# Editing a minibinder against a DUF3168 domain-containing protein

The target was a DUF3168 domain-containing protein from Burkholderiaceae.

Target sequence: MLDLVAFVKPVLDEITGQDVRVWSAGQRVVTANWQIPVATSATWPARALEIEMAHDVAEQLSNADQSALYQLQRSLDRYLRARLGVHCKQDKPGYAIVIVVDRLMAP

Starting binder sequence: MRLSAPERRRLREALYDAAHERWQENVRAAERRKGPLSIDERPAHLATLEISFDRIDRVVDGLA

Modelled complex:
Amino acid sequence: MLDLVAFVKPVLDEITGQDVRVWSAGQRVVTANWQIPVATSATWPARALEIEMAHDVAEQLSNADQSALYQLQRSLDRYLRARLGVHCKQDKPGYAIVIVVDRLMAP
Amino acid sequence: MRLSAPERRRLREALYDAAHERWQENVRAAERRKGPLSIDERPAHLATLEISFDRIDRVVDGLA
């Protein structure tokens, strides 16, 4: 069985530079929270994130061996940084972020 | 009342877990009443969790 929390947490810890809390919120969904807003050129207050893996992505992760999972984590890192970068430029107090991961590219 | 940094960390974690659990129950209850939340509705529901975390932080940080 795929452990999405174990897959996502290291990526979020690296992106935020914090000990991110991650919970399962469904079969293909995790929620995450960190204590300090991600640093930007503005005060970005969002500290909660919901990540949903599309069905095909969840199956891809379930079928992957350890080497593939590592590469998929690097892909997730790139995907989330791009999406979080957009949200950081839209800084609003209390704004929550929902991201759907519909494609991860293995090398 | 004052708490040490480790005590504040433990309290914060416990309050976050409880808030997340309560939030999940609220989402499930809403979905039972009106069906699965759409992609457009999900950010508003997630925002209520963020508000709860912000409140928890203020209470816990005030115990320093």
């Amino acid at each position: 069985m795929l452990d999405l929390v174990a897959f996502v947490k290291p990526v979020l810890d690296e992106i935020t530079g914090q000990d991110v809390r991650v919970w399962s919120a469904g079969q293909r969904v995790v929620t995450a929270n960190w204590q300090i807003p991600v640093a930007t050129s503005a005060t970005w207050p969002a500290r909660a994130l919901e990540i949903e893996m599309a069905h095909d992505v969840a199956e891809q992760l379930s079928n992957a061996d350890q080497s593939a999972l590592y590469q998929l984590q690097r892909s997730l890192d790139r995907y989330l940084r791009a999406r979080l970068g957009v949200h950081c430029k839209q800084d609003k107090p209390g704004y929550a972020i929902v991201i759907v991961v519909d494609r991860l590219m293995a090398p | 009342m004052r708490l040490s940094a480790p005590e504040r960390r433990r309290l914060r974690e416990a309050l976050y877990d409880a808030a997340h659990e309560r939030w999940q129950e609220n989402v499930r209850a809403a979905e039972r009443r009106k069906g699965p939340l759409s992609i457009d509705e999900r950010p508003a529901h997630l925002a209520t969790l963020e508000i709860s975390f912000d409140r928890i932080d203020r209470v816990v940080d005030g115990l320093a």

Every structure and binding outcome here is a prediction from a modelled interface, not a measurement.

## Round 1: p.Leu46Phe

Binder Leu46, on helix 2, sat against target strand residues Ala48, Leu49, Glu50 and Ala96. Changing it to phenylalanine gave a poorer predicted binder than the starting design, which remained the baseline. The variant could not be placed reliably, perhaps because the ring was too bulky for this patch.

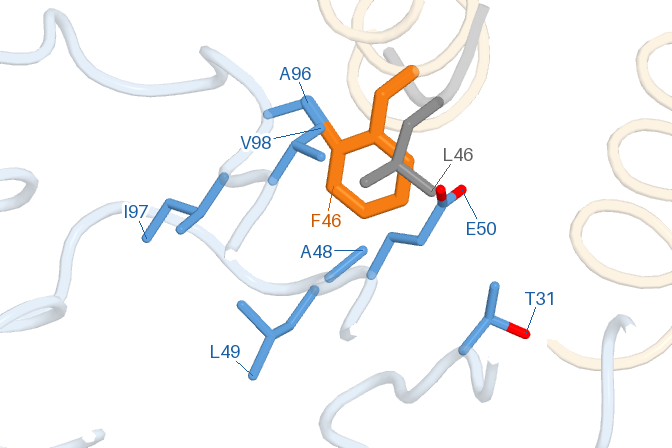
The p.Leu46Phe edit, with the old side chain gray, the new one orange and target residues, including Ala48, Leu49, Glu50 and Ala96, blue. Only one of the repeated predictions is pictured each time, with dashes for its possible hydrogen bonds; a bond that most other predictions lack is treated as absent in the text.

## Round 2: p.Pro43Phe

Phenylalanine replaced binder Pro43, which touched target Val98 from helix 2. The calculation disfavored the edit. No dependable binding pose emerged, so poor accommodation of a large hydrophobic ring is only a guess.

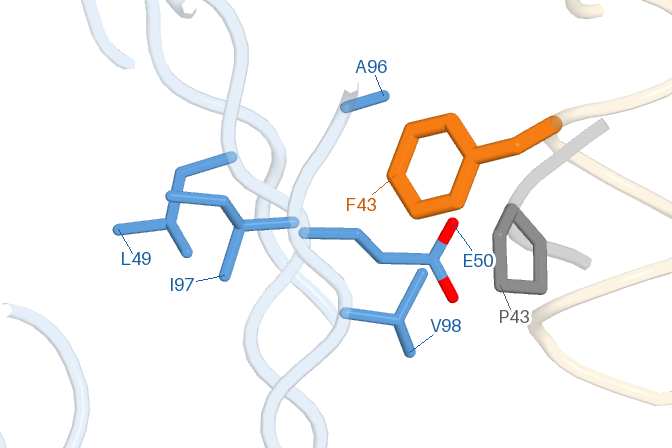
The p.Pro43Phe variant laid onto the baseline pose, near target Ala96, Ile97 and Val98.

## Round 3: p.Arg42Lys

Binder Arg42, on helix 2, formed salt bridges with target Glu50 and Glu52 and leaned on Val98. Lysine here made a poorer predicted binder, with an uncertain pose. Charge alone was apparently insufficient, possibly because arginine's broad guanidinium group spans neighboring carboxylates better than an amine does.

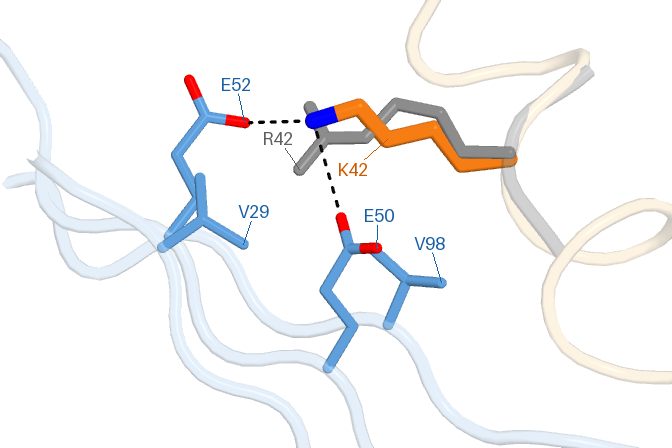
The p.Arg42Lys edit beside target Glu50, Glu52 and Val98.

## Round 4: p.Asp17Trp

On helix 1, binder Asp17 made a salt bridge to target Arg21 and a hydrogen bond to target Trp23. Tryptophan in its place was disfavored by the calculation. The complex could not be modelled with confidence, plausibly because both interactions needed the small acidic side chain.

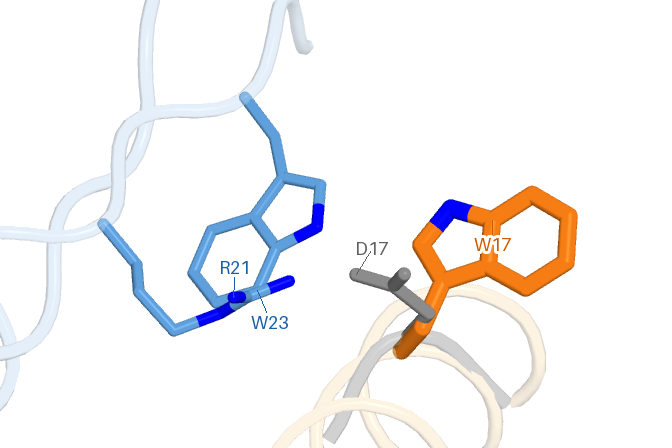
The p.Asp17Trp variant laid onto the baseline pose, with target Arg21 and Trp23.

## Round 5: p.Glu13Asp and p.Ile51Lys

Binder Glu13, which lay against target Arg21 and paired with its charge, became aspartate, while binder Ile51, with no stable target contact, became lysine. Together they gave a better predicted binder and became the baseline. Asp13 kept the salt bridge, Lys51 found no lasting partner, and binder Arg9 gained a salt bridge to target Asp19. This round alone could not assign credit to either edit.

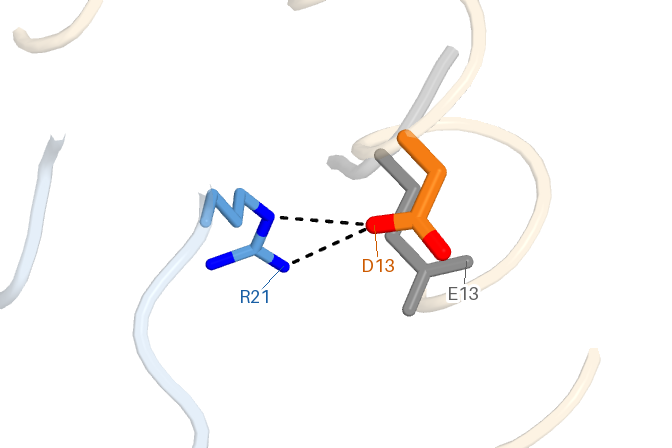
The p.Glu13Asp edit next to target Arg21.

## Round 6: p.Asp17Trp

Tryptophan was tried again at binder Asp17, which in this baseline hydrogen-bonded to target Trp23. The calculation disfavored it here too. The new ring only grazed that target residue, suggesting that a useful polar contact had been traded for very little packing.

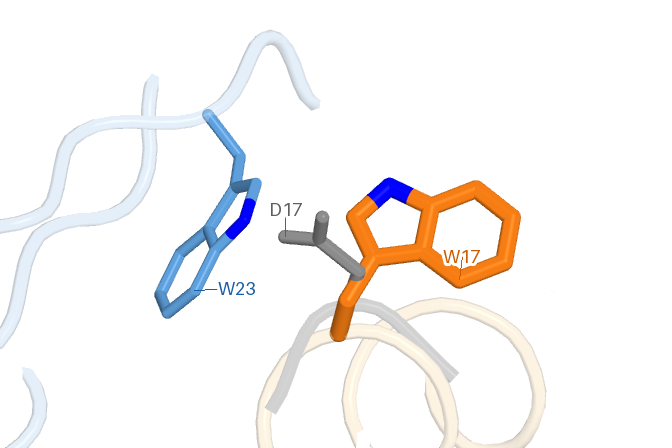
The p.Asp17Trp edit next to target Trp23.

## Round 7: p.Pro43Gln

Binder Pro43, still resting on target Val98, became glutamine. The result was a far better predicted binder and was carried forward. Gln43 touched the same valine, so the contacts do not explain the gain. Removing proline's backbone constraint may have helped helix 2, provided the replacement was less bulky or more polar than phenylalanine.

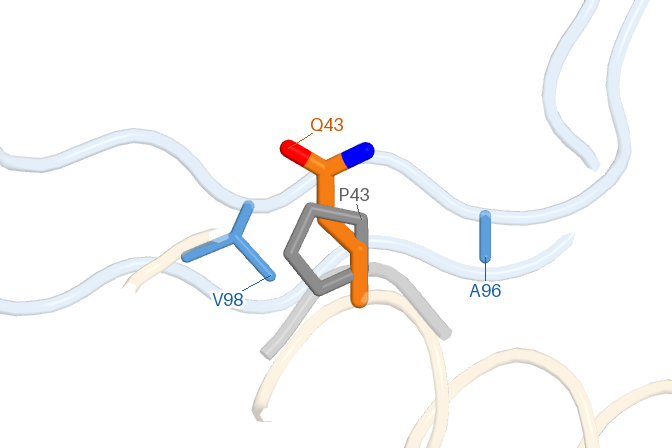
The p.Pro43Gln edit with target Ala96 and Val98.

## Round 8: p.Arg42Met

Methionine replaced binder Arg42, the partner of target Glu50, Glu52 and Val98. This edit was strongly disfavored by the calculation, and no trustworthy pose was found. Methionine is long but uncharged, so losing the salt bridges was the likely cost.

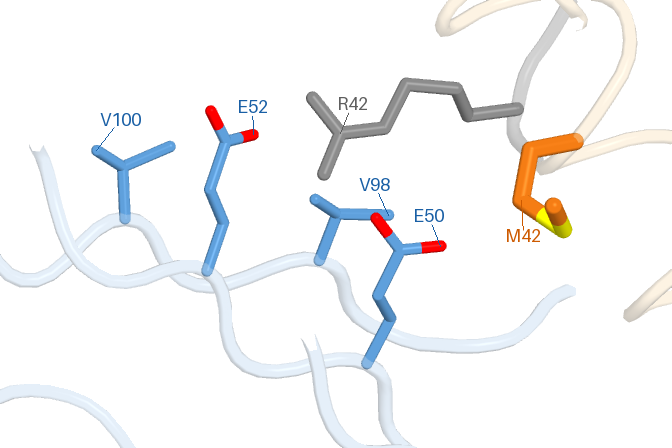
The p.Arg42Met edit among target Glu50, Glu52, Val98 and Val100.

## Round 9: p.Gln43His

Binder Gln43, in contact with target Val98, became histidine. Predicted binding was about the same, and the baseline kept glutamine. His43 still met Val98, while binder Ile39 gained contact with that valine and binder Leu46 reached target Ile97. Either polar side chain seemed acceptable, and the added contacts brought no clear benefit.

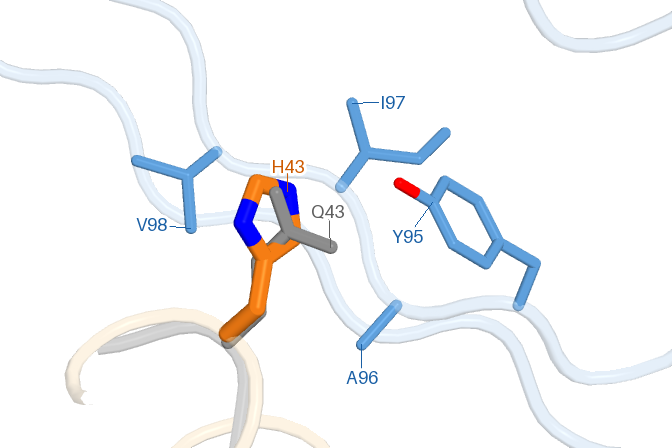
The p.Gln43His edit along target Tyr95 through Val98.

## Round 10: p.His20Val

Binder His20, on helix 1, lay against target Trp23 and hydrogen-bonded to target Thr31. Valine there produced a far poorer predicted binder, with no reliable placement. It probably failed at both jobs, having neither a flat ring nor a polar side chain.

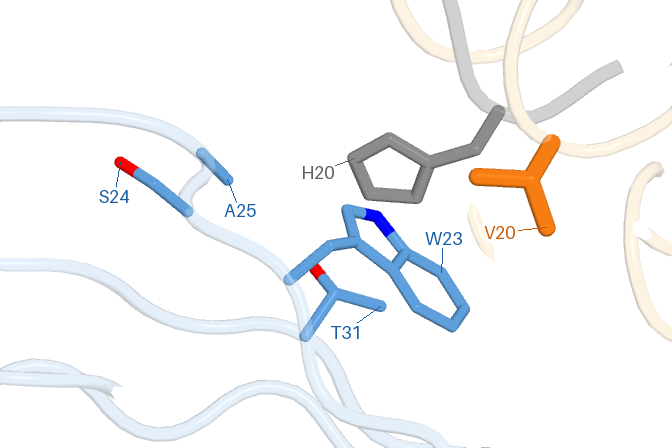
The p.His20Val edit near target Trp23 and Thr31.

## Round 11: p.Glu50Lys

Lysine reversed the charge of binder Glu50, which touched target Arg47, Ala48 and Tyr95 and hydrogen-bonded to the Ala96 backbone. The calculation had no real preference, so the baseline stood. Lys50 bonded to the target's Gly94 backbone and lay along Gly94, Tyr95 and Ala96, while binder Leu46 reached target Ile97. The sign of the charge seemed to matter little.

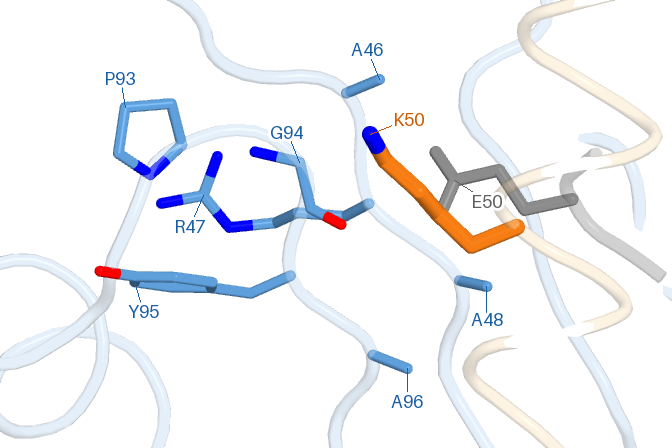
The p.Glu50Lys edit with target Arg47, Ala48, Gly94, Tyr95 and Ala96.

## Round 12: p.Phe53Asn

Binder Phe53, on helix 2, nestled against target Trp23 and Asn33. With asparagine instead, the design was a much poorer predicted binder. Its pose was unresolved, but a small amide would be expected to cover the target's tryptophan less well than an aromatic ring.

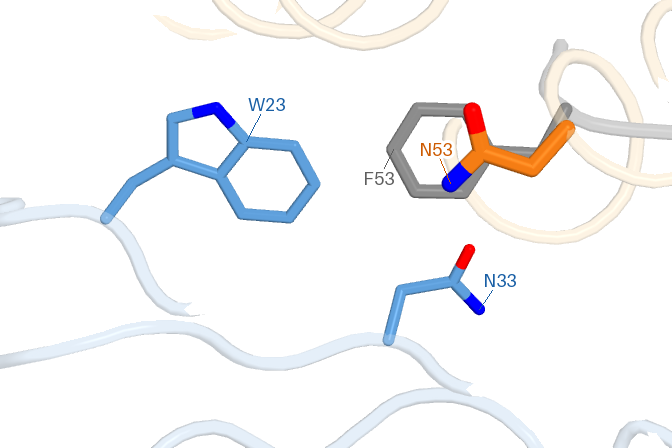
The p.Phe53Asn edit beside target Trp23 and Asn33.

## Round 13: p.Glu50Ala

Binder Glu50, contacting target Arg47, Ala48, Tyr95 and the Ala96 backbone, was trimmed to alanine. The calculation favored this edit, and it joined the baseline. Ala50 touched target Arg47 and Tyr95 and hydrogen-bonded to Tyr95 through its own backbone. Binder Tyr16 gained contact with target Asn33, as did binder Leu46 with target Ile97. A small, helix-friendly residue may have let the binder settle better than either long, charged one.

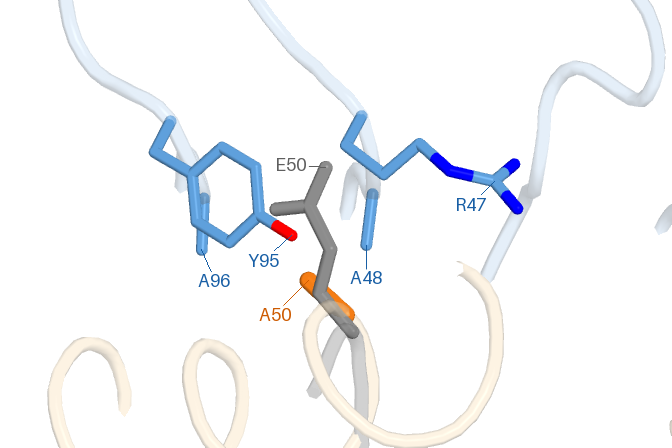
The p.Glu50Ala edit with target Arg47, Ala48, Tyr95 and Ala96.

## Round 14: p.Phe53Gly

Glycine replaced binder Phe53, which covered target Trp23 and Asn33 and now also made a backbone hydrogen bond to target Arg47. The calculation heavily disfavored the change. Gly53 merely brushed Asn33. Lost packing was the probable cause, and glycine may also have loosened the helix.

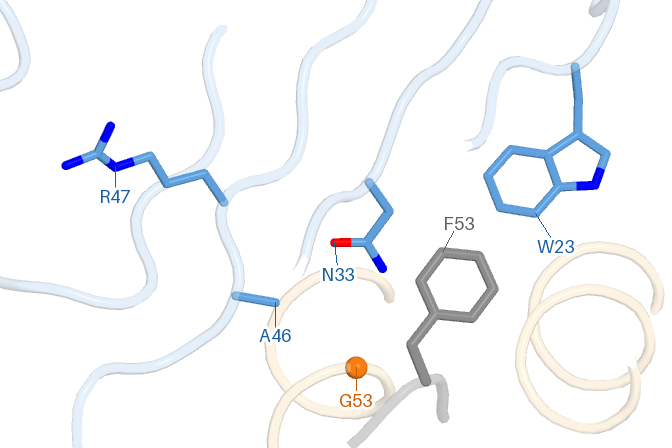
The p.Phe53Gly edit near target Trp23, Asn33 and Arg47.

## Round 15: p.Arg42His

Binder Arg42, still bridging target Glu50 and Glu52 beside Val98, became histidine. A poorer predicted binder resulted. His42 managed only a hydrogen bond to target Glu50, presumably being too short and too weakly charged to engage both glutamates.

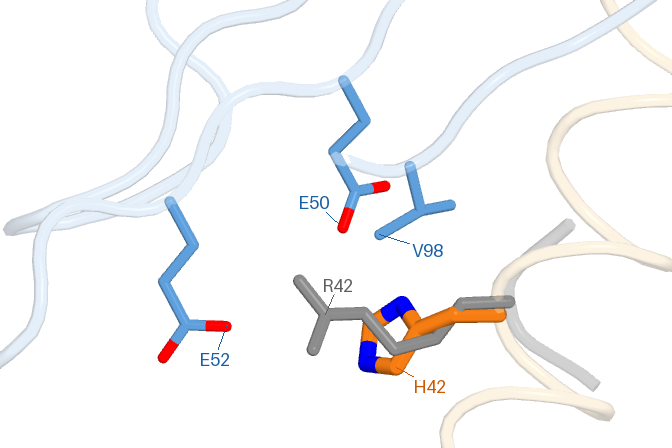
The p.Arg42His edit beside target Glu50, Glu52 and Val98.

## Round 16: p.Phe53Glu

Glutamate took the place of binder Phe53, whose ring met target Trp23 and Asn33 and whose backbone bonded to Arg47. This was a far poorer predicted binder. Glu53 kept the Asn33 and Arg47 contacts and added a hydrogen bond to Asn33, but lost target Trp23.

Elsewhere, binder Gln43 gained a hydrogen bond to the target's Val98 backbone. However, target Arg21 lost its packing with binder Asp13 and its salt bridge with binder Asp17, and binder Leu46 left target Ile97. New hydrogen bonds apparently could not substitute for the ring.

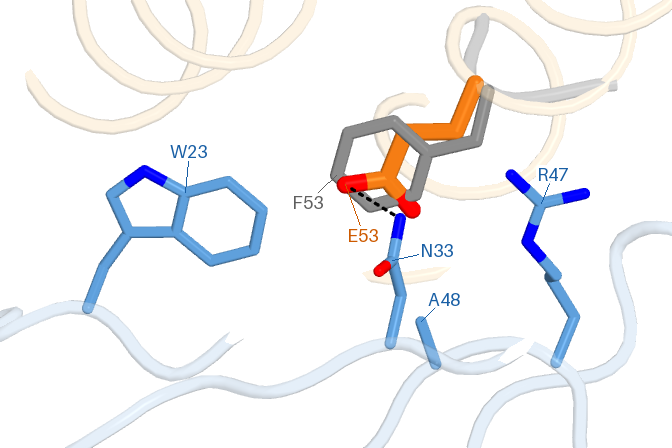
The p.Phe53Glu edit among target Trp23, Asn33, Arg47 and Ala48.

## Round 17: p.Trp23Lys

The binder's own Trp23, on helix 1, rested on target Thr31 and was changed to lysine. The edit was favored by the calculation and entered the baseline. Lys23 formed a salt bridge with target Glu50, and binder Gln24 gained packing and a hydrogen bond at target Ala25, the bond going to its backbone. Another positive charge near the target's glutamates probably offered more than the bulky ring had.

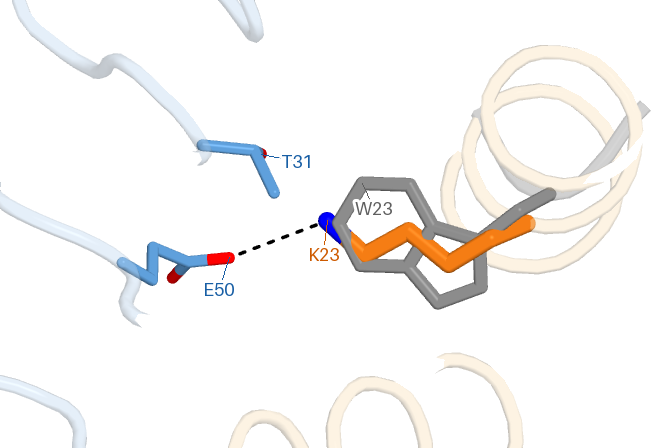
The p.Trp23Lys edit with target Thr31 and Glu50.

## Round 18: p.Arg42Gly

Glycine removed the side chain of binder Arg42, which had engaged target Glu50, Glu52 and Val98. The variant was a poorer predicted binder. Gly42 made no persistent contact and binder Leu46 lost target Ile97, although binder Asp54 gained packing against target Arg47. Even with binder Lys23 present, the arginine's salt bridges appeared to matter.

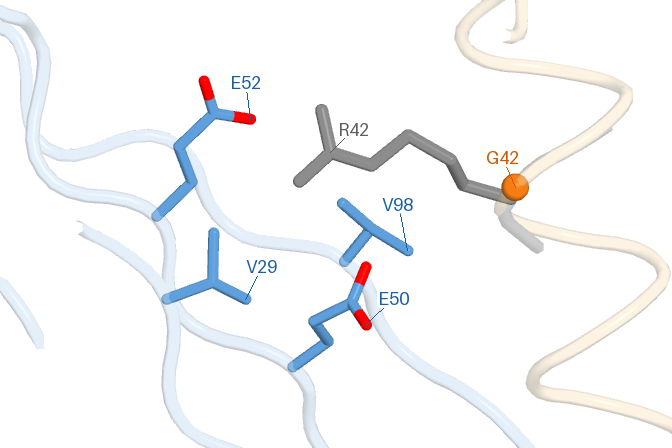
The p.Arg42Gly edit near target Val29, Glu50, Glu52 and Val98.

## Round 19: p.Lys51Ile

Binder Lys51, which only skimmed target Tyr95, was returned to isoleucine. The calculation rated the two about equally, and lysine stayed. Ile51 had no consistent target partner. This hints that p.Glu13Asp drove the gain in round 5, though other positions had changed since then.

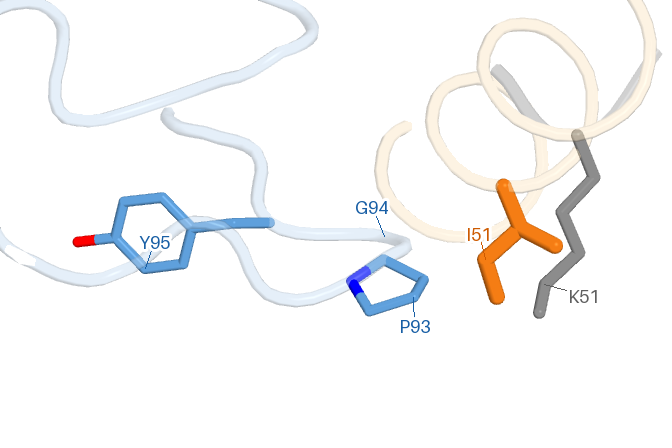
The p.Lys51Ile edit near target Pro93, Gly94 and Tyr95.

## The final design and what the predictions favor

The best design was the baseline from round 17, carrying p.Glu13Asp, p.Trp23Lys, p.Pro43Gln, p.Glu50Ala and p.Ile51Lys. It was a far better predicted binder than the start, with a confidently modelled interface.

Final binder sequence: MRLSAPERRRLRDALYDAAHERKQENVRAAERRKGPLSIDERQAHLATLAKSFDRIDRVVDGLA

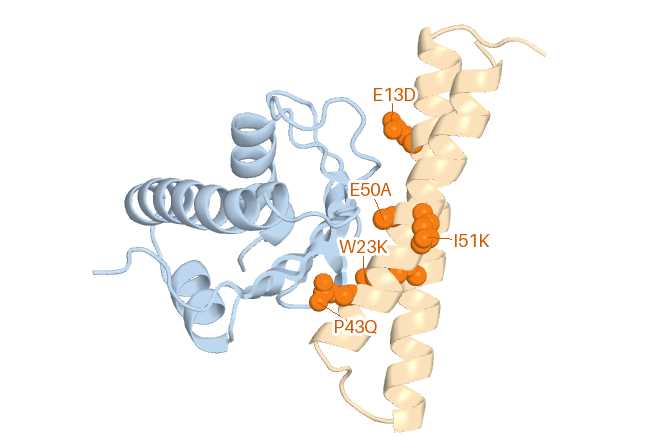
The final complex, with the target pale blue, the binder pale orange and side chains that differ from the start as orange spheres.

The predictions favor two helices laid across the target's strands. On binder helix 2, they favor Arg42 to bridge target Glu50 and Glu52, Leu46 to fit the patch around target Ala48 and Ala96, and the aromatic Phe53 to cover target Trp23 and Asn33. Binder position 43 does best with a polar glutamine or histidine and position 50 with a small alanine, while position 51 accepts lysine or isoleucine.

On binder helix 1, they favor short acids at 13 and 17 facing target Arg21, a polar histidine ring at 20 against target Trp23 and Thr31, and lysine at 23 reaching target Glu50.

They argue against putting phenylalanine at binder position 43 or 46, proline at 43, tryptophan at 17 or valine at 20. They also argue for leaving binder Arg42 and Phe53 alone: every replacement tried was disfavored, including one that kept the charge and one that added hydrogen bonds.